Substitutions in a minibinder against a RutC family protein

The target is a RutC family protein from Dikarya.

Target sequence: MSKAGNTVYIAGMRGIYPSNDTLAPVGIDRIRQAYANMIQLAELAGTDRFSAVRLVVYTTDMYRYRPLCNQAQTEFWGNDPNRHPPRTIIEVQRLKDDDIVEVEGTFLAP

Starting binder sequence: DVSVTISENSVTLSIDGSQLFASMKEGNKVIIFTLLQNKKIREKLEKEIEEYVKKNYPDIEVIFKSP

Predicted complex (target, then binder):
């Protein structure tokens, strides 16, 4: 069977609170918020976190922040690695406003 | 500081500033989803997106949705 579906592209999400446009505190709270923003936008578009076909995570400090990204992903997708979307995580020299993480995702929508 | 790239089955949106947006393409329609609650900033960005798309992709209709 062949399918052509709509694809939702969520550009790199920062850990910004939607209510006031301010960044969550550096560390796990900011990383949680970045993932939450991506997932909430996917849900608005009629898809969900389990329909993610690709994540790209950008960080300015792989050693410090990759474990926190792993923690957040476990919180959002659970402990079964088969339920996690494929991910590339990359260390970059600098992100906008000296931020620590951006999370980008591609989702299939019905 | 807005750019939009549209292909057959996809749309990529780049916004300098708040990154509380997502996009989806359905045929000749592009649906832009936002979590941004600040109305003035949201309306400014929506206008910029509409103008960009009208100029560069005149056959595409843009629709905005929020919670």

All structures and binding outcomes here are computed predictions, untested by experiment.

Q: The binder's Glu26 grazes target Asn6, and its terminal Pro67 rests against target Leu44. Is the target predicted to be bound less tightly after Glu26Leu and Pro67Tyr?

A: Yes, less tightly. The candidate has no reliable placement on the target, so contacts cannot show which substitution is responsible. The starting design remains the baseline, the best design so far.

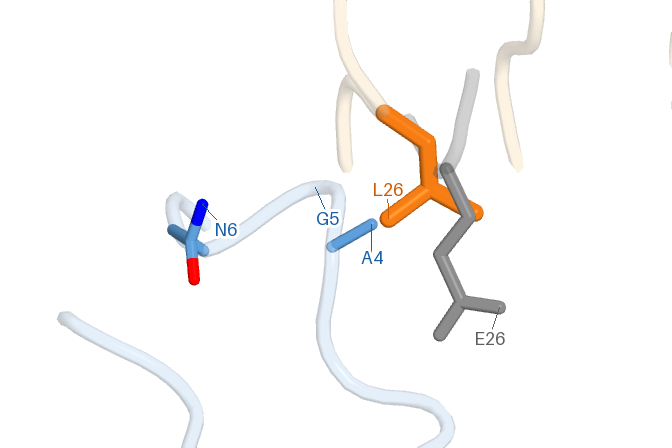
Glu26Leu near target Ala4, Gly5 and Asn6, with the old side chain gray, the new one orange and target residues blue. Here and below, any dashes link polar atoms that lie close in one sampled model; only those that persist from model to model count as bonds in the text.

Q: Could Glu26Asp, which shortens that same strand residue beside target Asn6, boost predicted affinity?

A: No, binding is expected to stay about level. Aspartate keeps the negative charge and the faint contact, so the target probably sees little difference. The baseline keeps Glu26.

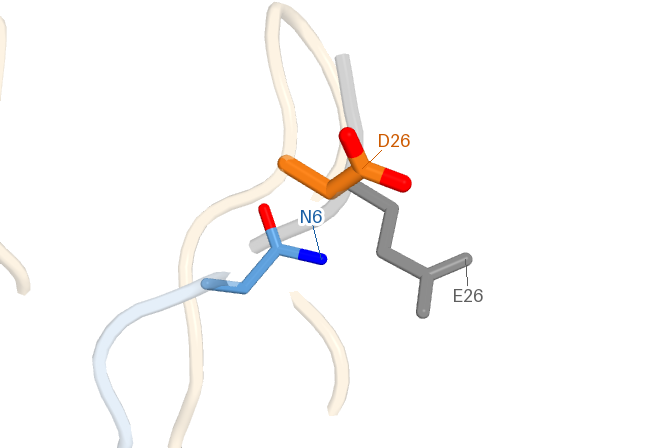
Glu26Asp beside target Asn6.

Q: Binder loop residue Gly17 brushes target Lys96, Leu20 lies against target Ile16, Pro18 and Asn37, and strand residue Met24 meets target Asn6 and Val8. Would Gly17Tyr, Leu20Tyr and Met24Asp make a stronger or weaker predicted binder?

A: Weaker, and the baseline stands. No dependable complex emerges. Two added rings may crowd the loop, or aspartate may suit the nonpolar Val8 contact poorly.

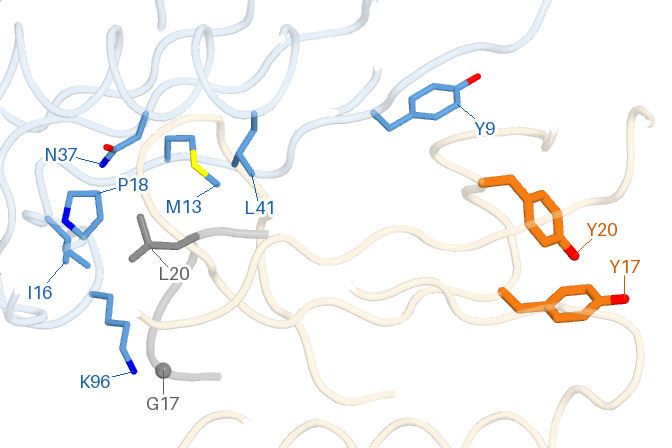
Leu20Tyr and Gly17Tyr laid onto the baseline's pose, near target Ile16, Pro18, Asn37 and Lys96.

Q: The binder's Asp16, in a loop, forms a salt bridge with target Lys96, while Lys25, on a strand, skims target Asn6. Up, down or flat: where do Asp16Glu and Lys25Arg take predicted binding?

A: Flat, and neither is kept. Glu16 loses the salt bridge, and Arg25 only grazes target Asn6 and Thr7. This suggests the bridge contributes little.

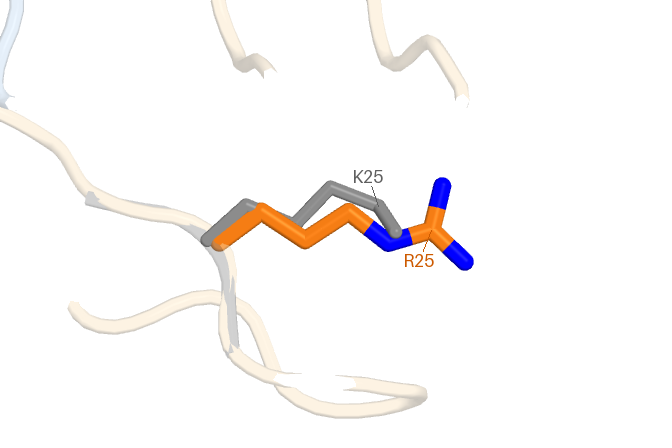
Lys25Arg, with no target residue close enough to draw.

Q: Binder strand residue Val11 just reaches target Tyr9, and loop residue Asn38 has no lasting target contact. Will modelled binding be looser after Val11Ala and Asn38Ile?

A: No, tighter, and this candidate becomes the baseline. Ala11 makes no steady contact, but Ile38 settles against target Asn20 and Asp21, and binder Leu36 now meets Asp21 too. Fuller coverage of this target loop plausibly helps, though neither substitution is tested alone.

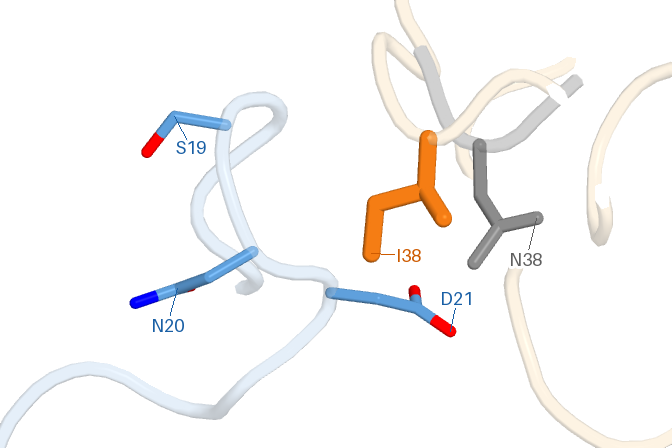
Asn38Ile beside target Ser19, Asn20 and Asp21.

Q: Ile41, in the binder's helix, makes glancing contact with target Asp21. Could Ile41Lys raise predicted affinity?

A: Yes, binding is expected to improve. Lys41 forms a salt bridge with Asp21. Its long, positively charged side chain gives the acid a partner that isoleucine cannot, which probably explains the gain. Ile41Lys joins the baseline.

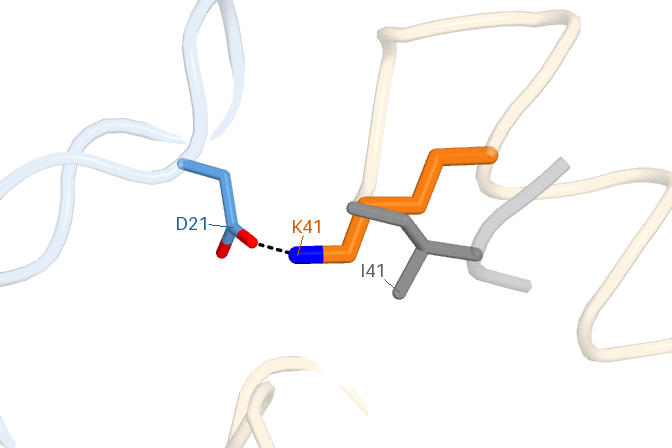
Ile41Lys beside target Asp21.

Q: The binder's strand residues Thr34 and Lys65 both brush target Leu44, and Ile38 sits against target Asn20 and Asp21. With Thr34Ile, Ile38Lys and Lys65Val, would you expect a stronger or weaker binder?

A: Far weaker in the prediction, so none is kept. Ile34 and Val65 have no steady contacts, and Lys38 retains Asn20 but loses Asp21. Thinner packing may be the cause, and a positive charge near Asp21 evidently does not guarantee a salt bridge.

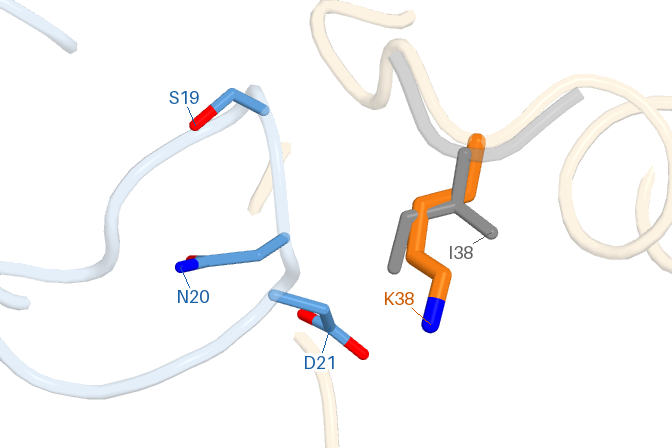
Ile38Lys beside target Ser19, Asn20 and Asp21.

Q: Ser66, in the binder's tail, lightly touches target Leu44. Does Ser66Val send computed binding up or down, or leave it flat?

A: Down, so the baseline keeps serine. Valine, though more hydrophobic, finds no stable contact with the target. Losing so faint a touch hardly explains the result.

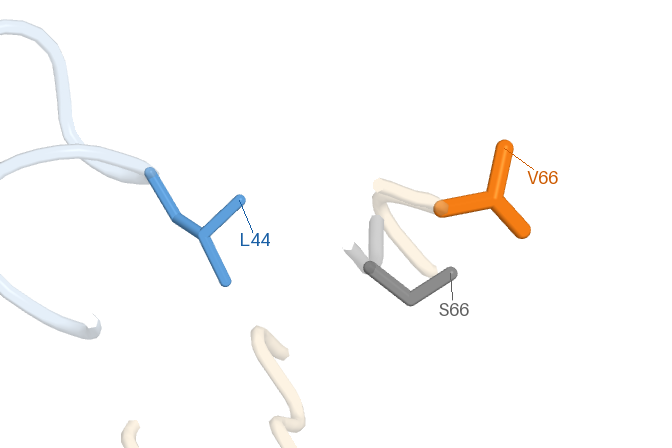
Ser66Val near target Leu44.

Q: Binder Gln19 leans on target Arg14, Ala22 on target Leu41, and Leu35 on target Pro18, Asn37, Gln40 and Leu41. Will the predicted grip loosen after Gln19Arg, Ala22Arg and Leu35Phe?

A: Yes, greatly, and the baseline is unchanged. The candidate cannot be placed with confidence. Arg19 may repel target Arg14, while the larger side chains at binder positions 22 and 35 may not fit against the target helix.

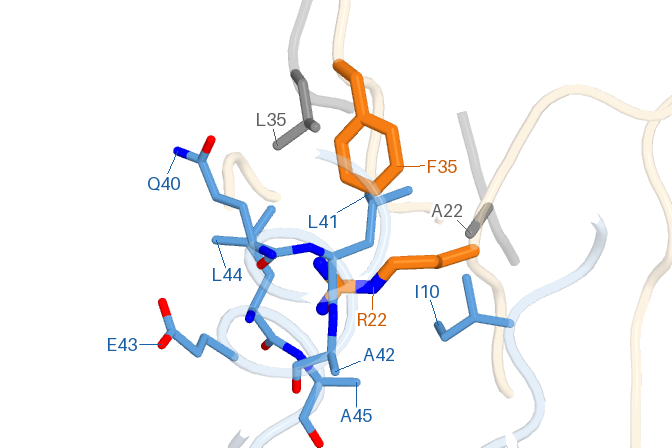
Leu35Phe and Ala22Arg laid onto the baseline's pose, near target Ile10, Gln40, Leu41 and Leu44.

Q: The binder's loop residue Gln19 contacts target Arg14, and Ser66 skims target Leu44. Could Gln19Tyr with Ser66Ile boost modelled affinity?

A: No, binding is predicted to fall, and both are dropped. Tyr19 spreads over target Gly12, Met13, Arg14, Ile16 and Lys96, binder Asp16 regains its salt bridge with Lys96, and Ile66 still only skims Leu44. The added contacts do not explain the decline.

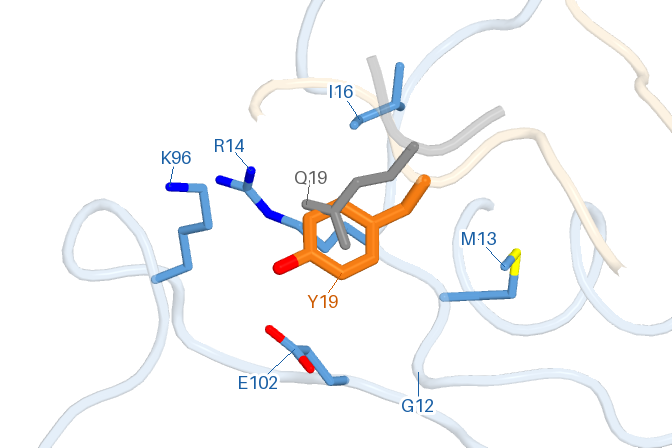
Gln19Tyr among target Gly12, Met13, Arg14, Ile16 and Lys96.

Q: Binder Leu20 nestles against target Ile16 and Pro18, and Pro67 against target Leu44. Would Leu20Trp and Pro67Phe give a stronger or weaker predicted binder?

A: Much weaker, with no trustworthy bound arrangement, so the baseline stays. Tryptophan may be too large for the space leucine fills, although replacing the terminal proline could also contribute.

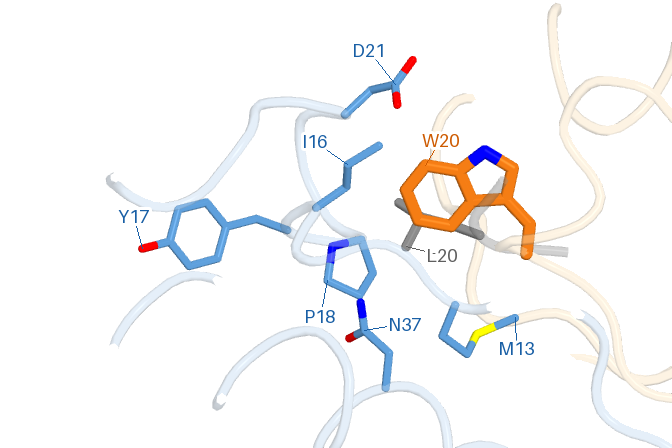
Leu20Trp near target Met13, Ile16, Pro18 and Asn37.

Q: In the binder, Leu20 meets target Ile16 and Pro18, strand residue Phe33 covers target Leu44 and Ala45, and Ile38 meets target Asn20 and Asp21. Up, down or flat: how does predicted binding respond to Leu20Ser, Phe33Ile and Ile38Asn?

A: Sharply down, and all are discarded. The candidate finds no convincing position on the target. Each substitution removes nonpolar surface from a contact, and the combined loss is a likely cause.

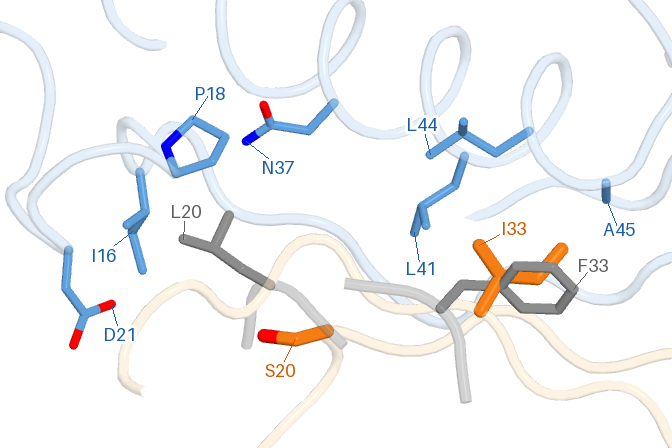
Leu20Ser and Phe33Ile with target Ile16, Pro18, Leu44 and Ala45.

Q: Binder Gly17 grazes target Asp21 and Lys96, Leu20 rests on target Ile16 and Pro18, and Phe33 on target Leu44 and Ala45. Is the target expected to be held less tightly after Gly17Tyr, Leu20Ile and Phe33Ala?

A: Yes, far less tightly, and the baseline holds. The modelled complex is too uncertain to read contacts from. Alanine removes the ring that covers the target helix, a plausible cost, but the two loop substitutions may matter as well.

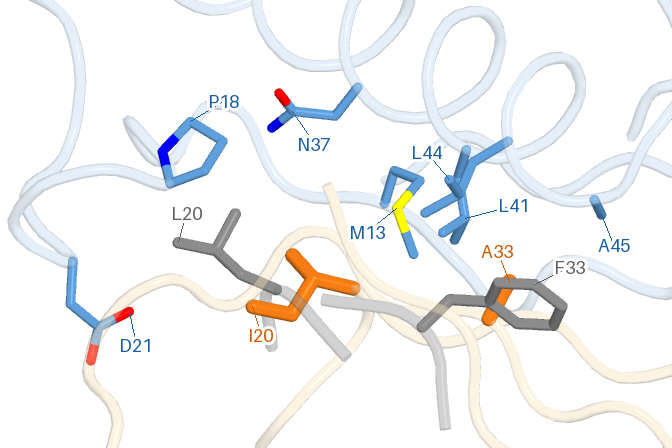
Leu20Ile and Phe33Ala with target Pro18, Asn37, Leu44 and Ala45.

Q: Could Phe33Lys alone, replacing the binder's ring over target Leu44 and Ala45, improve predicted affinity?

A: No, binding is expected to drop steeply, and Phe33 stays. Lys33 still reaches both residues and adds target Met1. A flexible, charged side chain is probably a poor replacement for a broad aromatic face on this nonpolar patch, even when it touches the same neighbours.

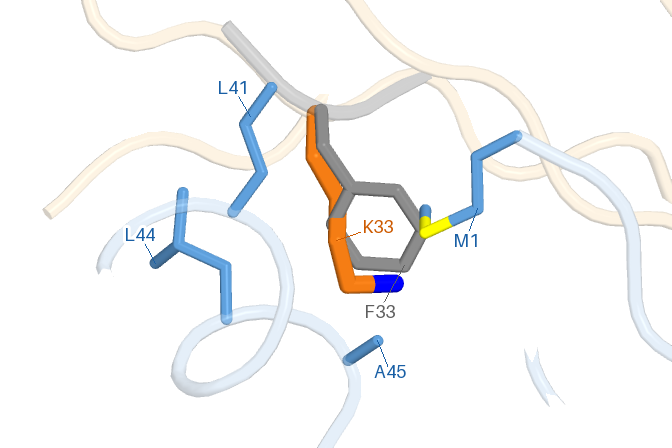
Phe33Lys with target Met1, Leu41, Leu44 and Ala45.

Q: Binder strand residue Thr12 has no steady target contact, while in the nearby loop Ser18 hydrogen-bonds to target Asp21 and Gln19 lies against target Arg14. Would Thr12Lys, Ser18Gly and Gln19Gly make the predicted binder stronger or weaker?

A: Stronger, and all three enter the baseline. Lys12 lies against target Tyr9, Gly18 brushes target Gly12 and Arg14, and Gly19 forms a backbone hydrogen bond with Gly12. Contacts from the starting design also return: binder Leu20 with target Asn37, Ala22 with target Ile10, and the backbone bond from Ser23 to target Tyr9. Glycine's flexibility may let the loop and adjoining strand seat better, though Lys12 could share the credit.

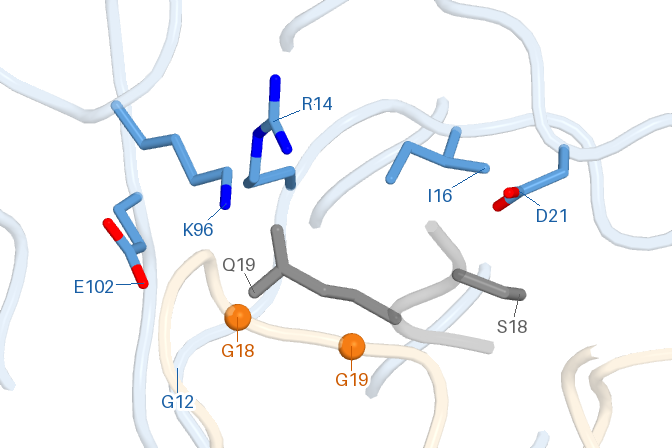
Gln19Gly and Ser18Gly near target Gly12, Arg14 and Asp21.

Q: Lys40, in the binder's helix, has no lasting contact with the target. Is computed binding up, down or flat with Lys40Glu?

A: Flat. Glu40 makes no steady contact either, which probably explains why reversing the charge matters so little. The baseline keeps lysine.

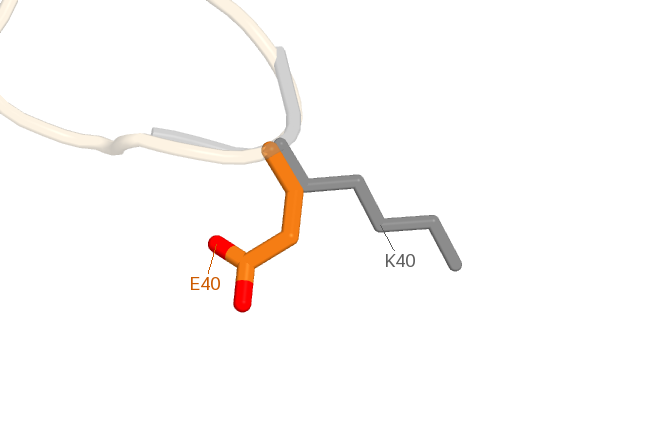
Lys40Glu, with no target residue near enough to show.

Q: Binder Leu20 now sits against target Pro18 and Asn37, and Phe33 against target Leu44 and Ala45. Will modelled binding be less tight after Leu20Asp and Phe33Met?

A: Yes, by a wide margin, and neither is kept. Asp20 puts a negative charge close to target Asp21, and binder Leu36 loses its contact with that residue. Met33 keeps the ring's partners, while binder Lys65 gains packing against target Leu44 and a hydrogen bond to its backbone. Charge repulsion is a likely cause, though losing the ring may add to it.

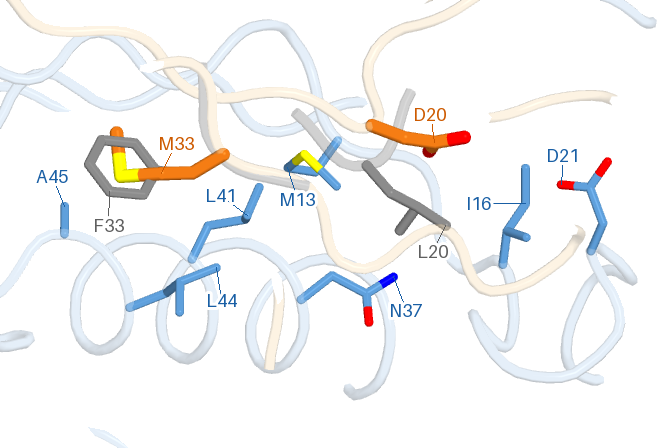
Leu20Asp and Phe33Met with target Asp21, Asn37, Leu44 and Ala45.

Q: The binder's Ala22 fits against target Ile10 and Leu41, Leu35 against target Pro18, Asn37, Gln40 and Leu41, and Ser66 just reaches target Leu44. Could Ala22Ser, Leu35Gln and Ser66Phe boost predicted affinity?

A: No, a large loss is predicted, and the baseline stands. Ser22 keeps alanine's partners, Gln35 loses Asn37 but hydrogen-bonds to Gln40, and Phe66 has no steady contact. Binder Ser10 and Ile38 regain target Tyr9 and Asp21, respectively. Burying polar groups beside Leu41 may cost more than these gains repay, though Phe66 could also hurt.

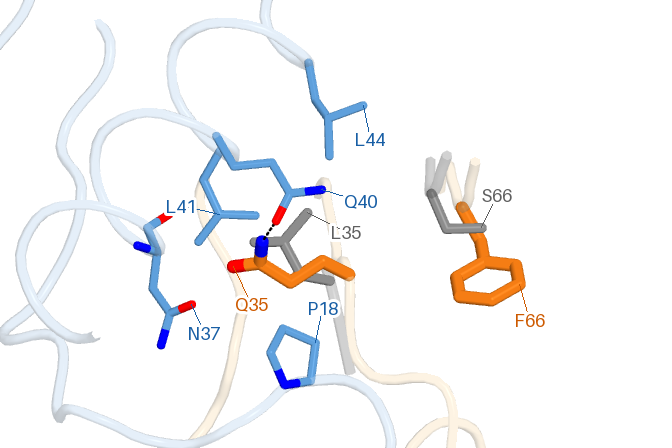
Leu35Gln and Ser66Phe with target Pro18, Asn37, Gln40, Leu41 and Leu44.

The best design carries Val11Ala, Thr12Lys, Ser18Gly, Gln19Gly, Asn38Ile and Ile41Lys. Its interface is confidently modelled, and it is predicted to bind far better than the starting design.

Final binder sequence: DVSVTISENSAKLSIDGGGLFASMKEGNKVIIFTLLQIKKKREKLEKEIEEYVKKNYPDIEVIFKSP

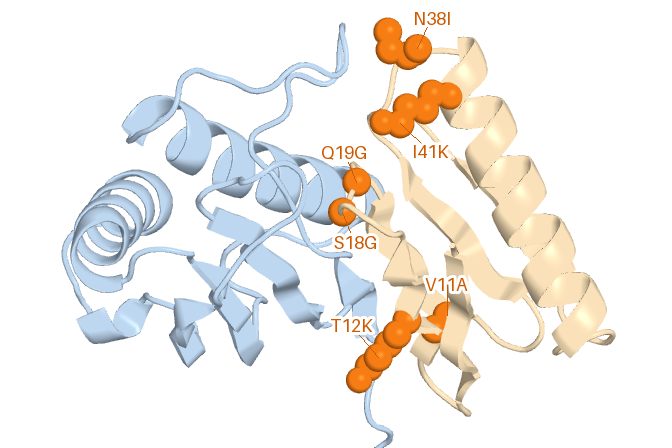
The final complex, with the target pale blue, the binder pale orange and side chains that differ from the start as orange spheres.

The predictions favor a binder that pairs its backbone with the target's, joining binder Gly19, Phe21 and Ser23 to target Gly12, Ala11 and Tyr9, respectively. Glycines at binder positions 18 and 19 and lysine at 12 are favored as a set.

Beside that pairing, they favor nonpolar side chains of fitting size: a small Ala22 against target Ile10 and Leu41, Leu20 and Leu35 against target Pro18 and the helix, and an aromatic Phe33 over target Leu44 and Ala45. At the target's Asn20 and Asp21 loop, they favor packing from binder Leu36 and Ile38 and a salt bridge from Lys41. Among these preferences, only those for Phe33 and Lys41 are supported by single substitutions.

The predictions argue against lysine at binder position 33 and valine at 66. With less certainty, because the substitutions come in groups, they also argue against an acid at 20, close to target Asp21, and against bulkier or more polar side chains at 20, 22 and 35.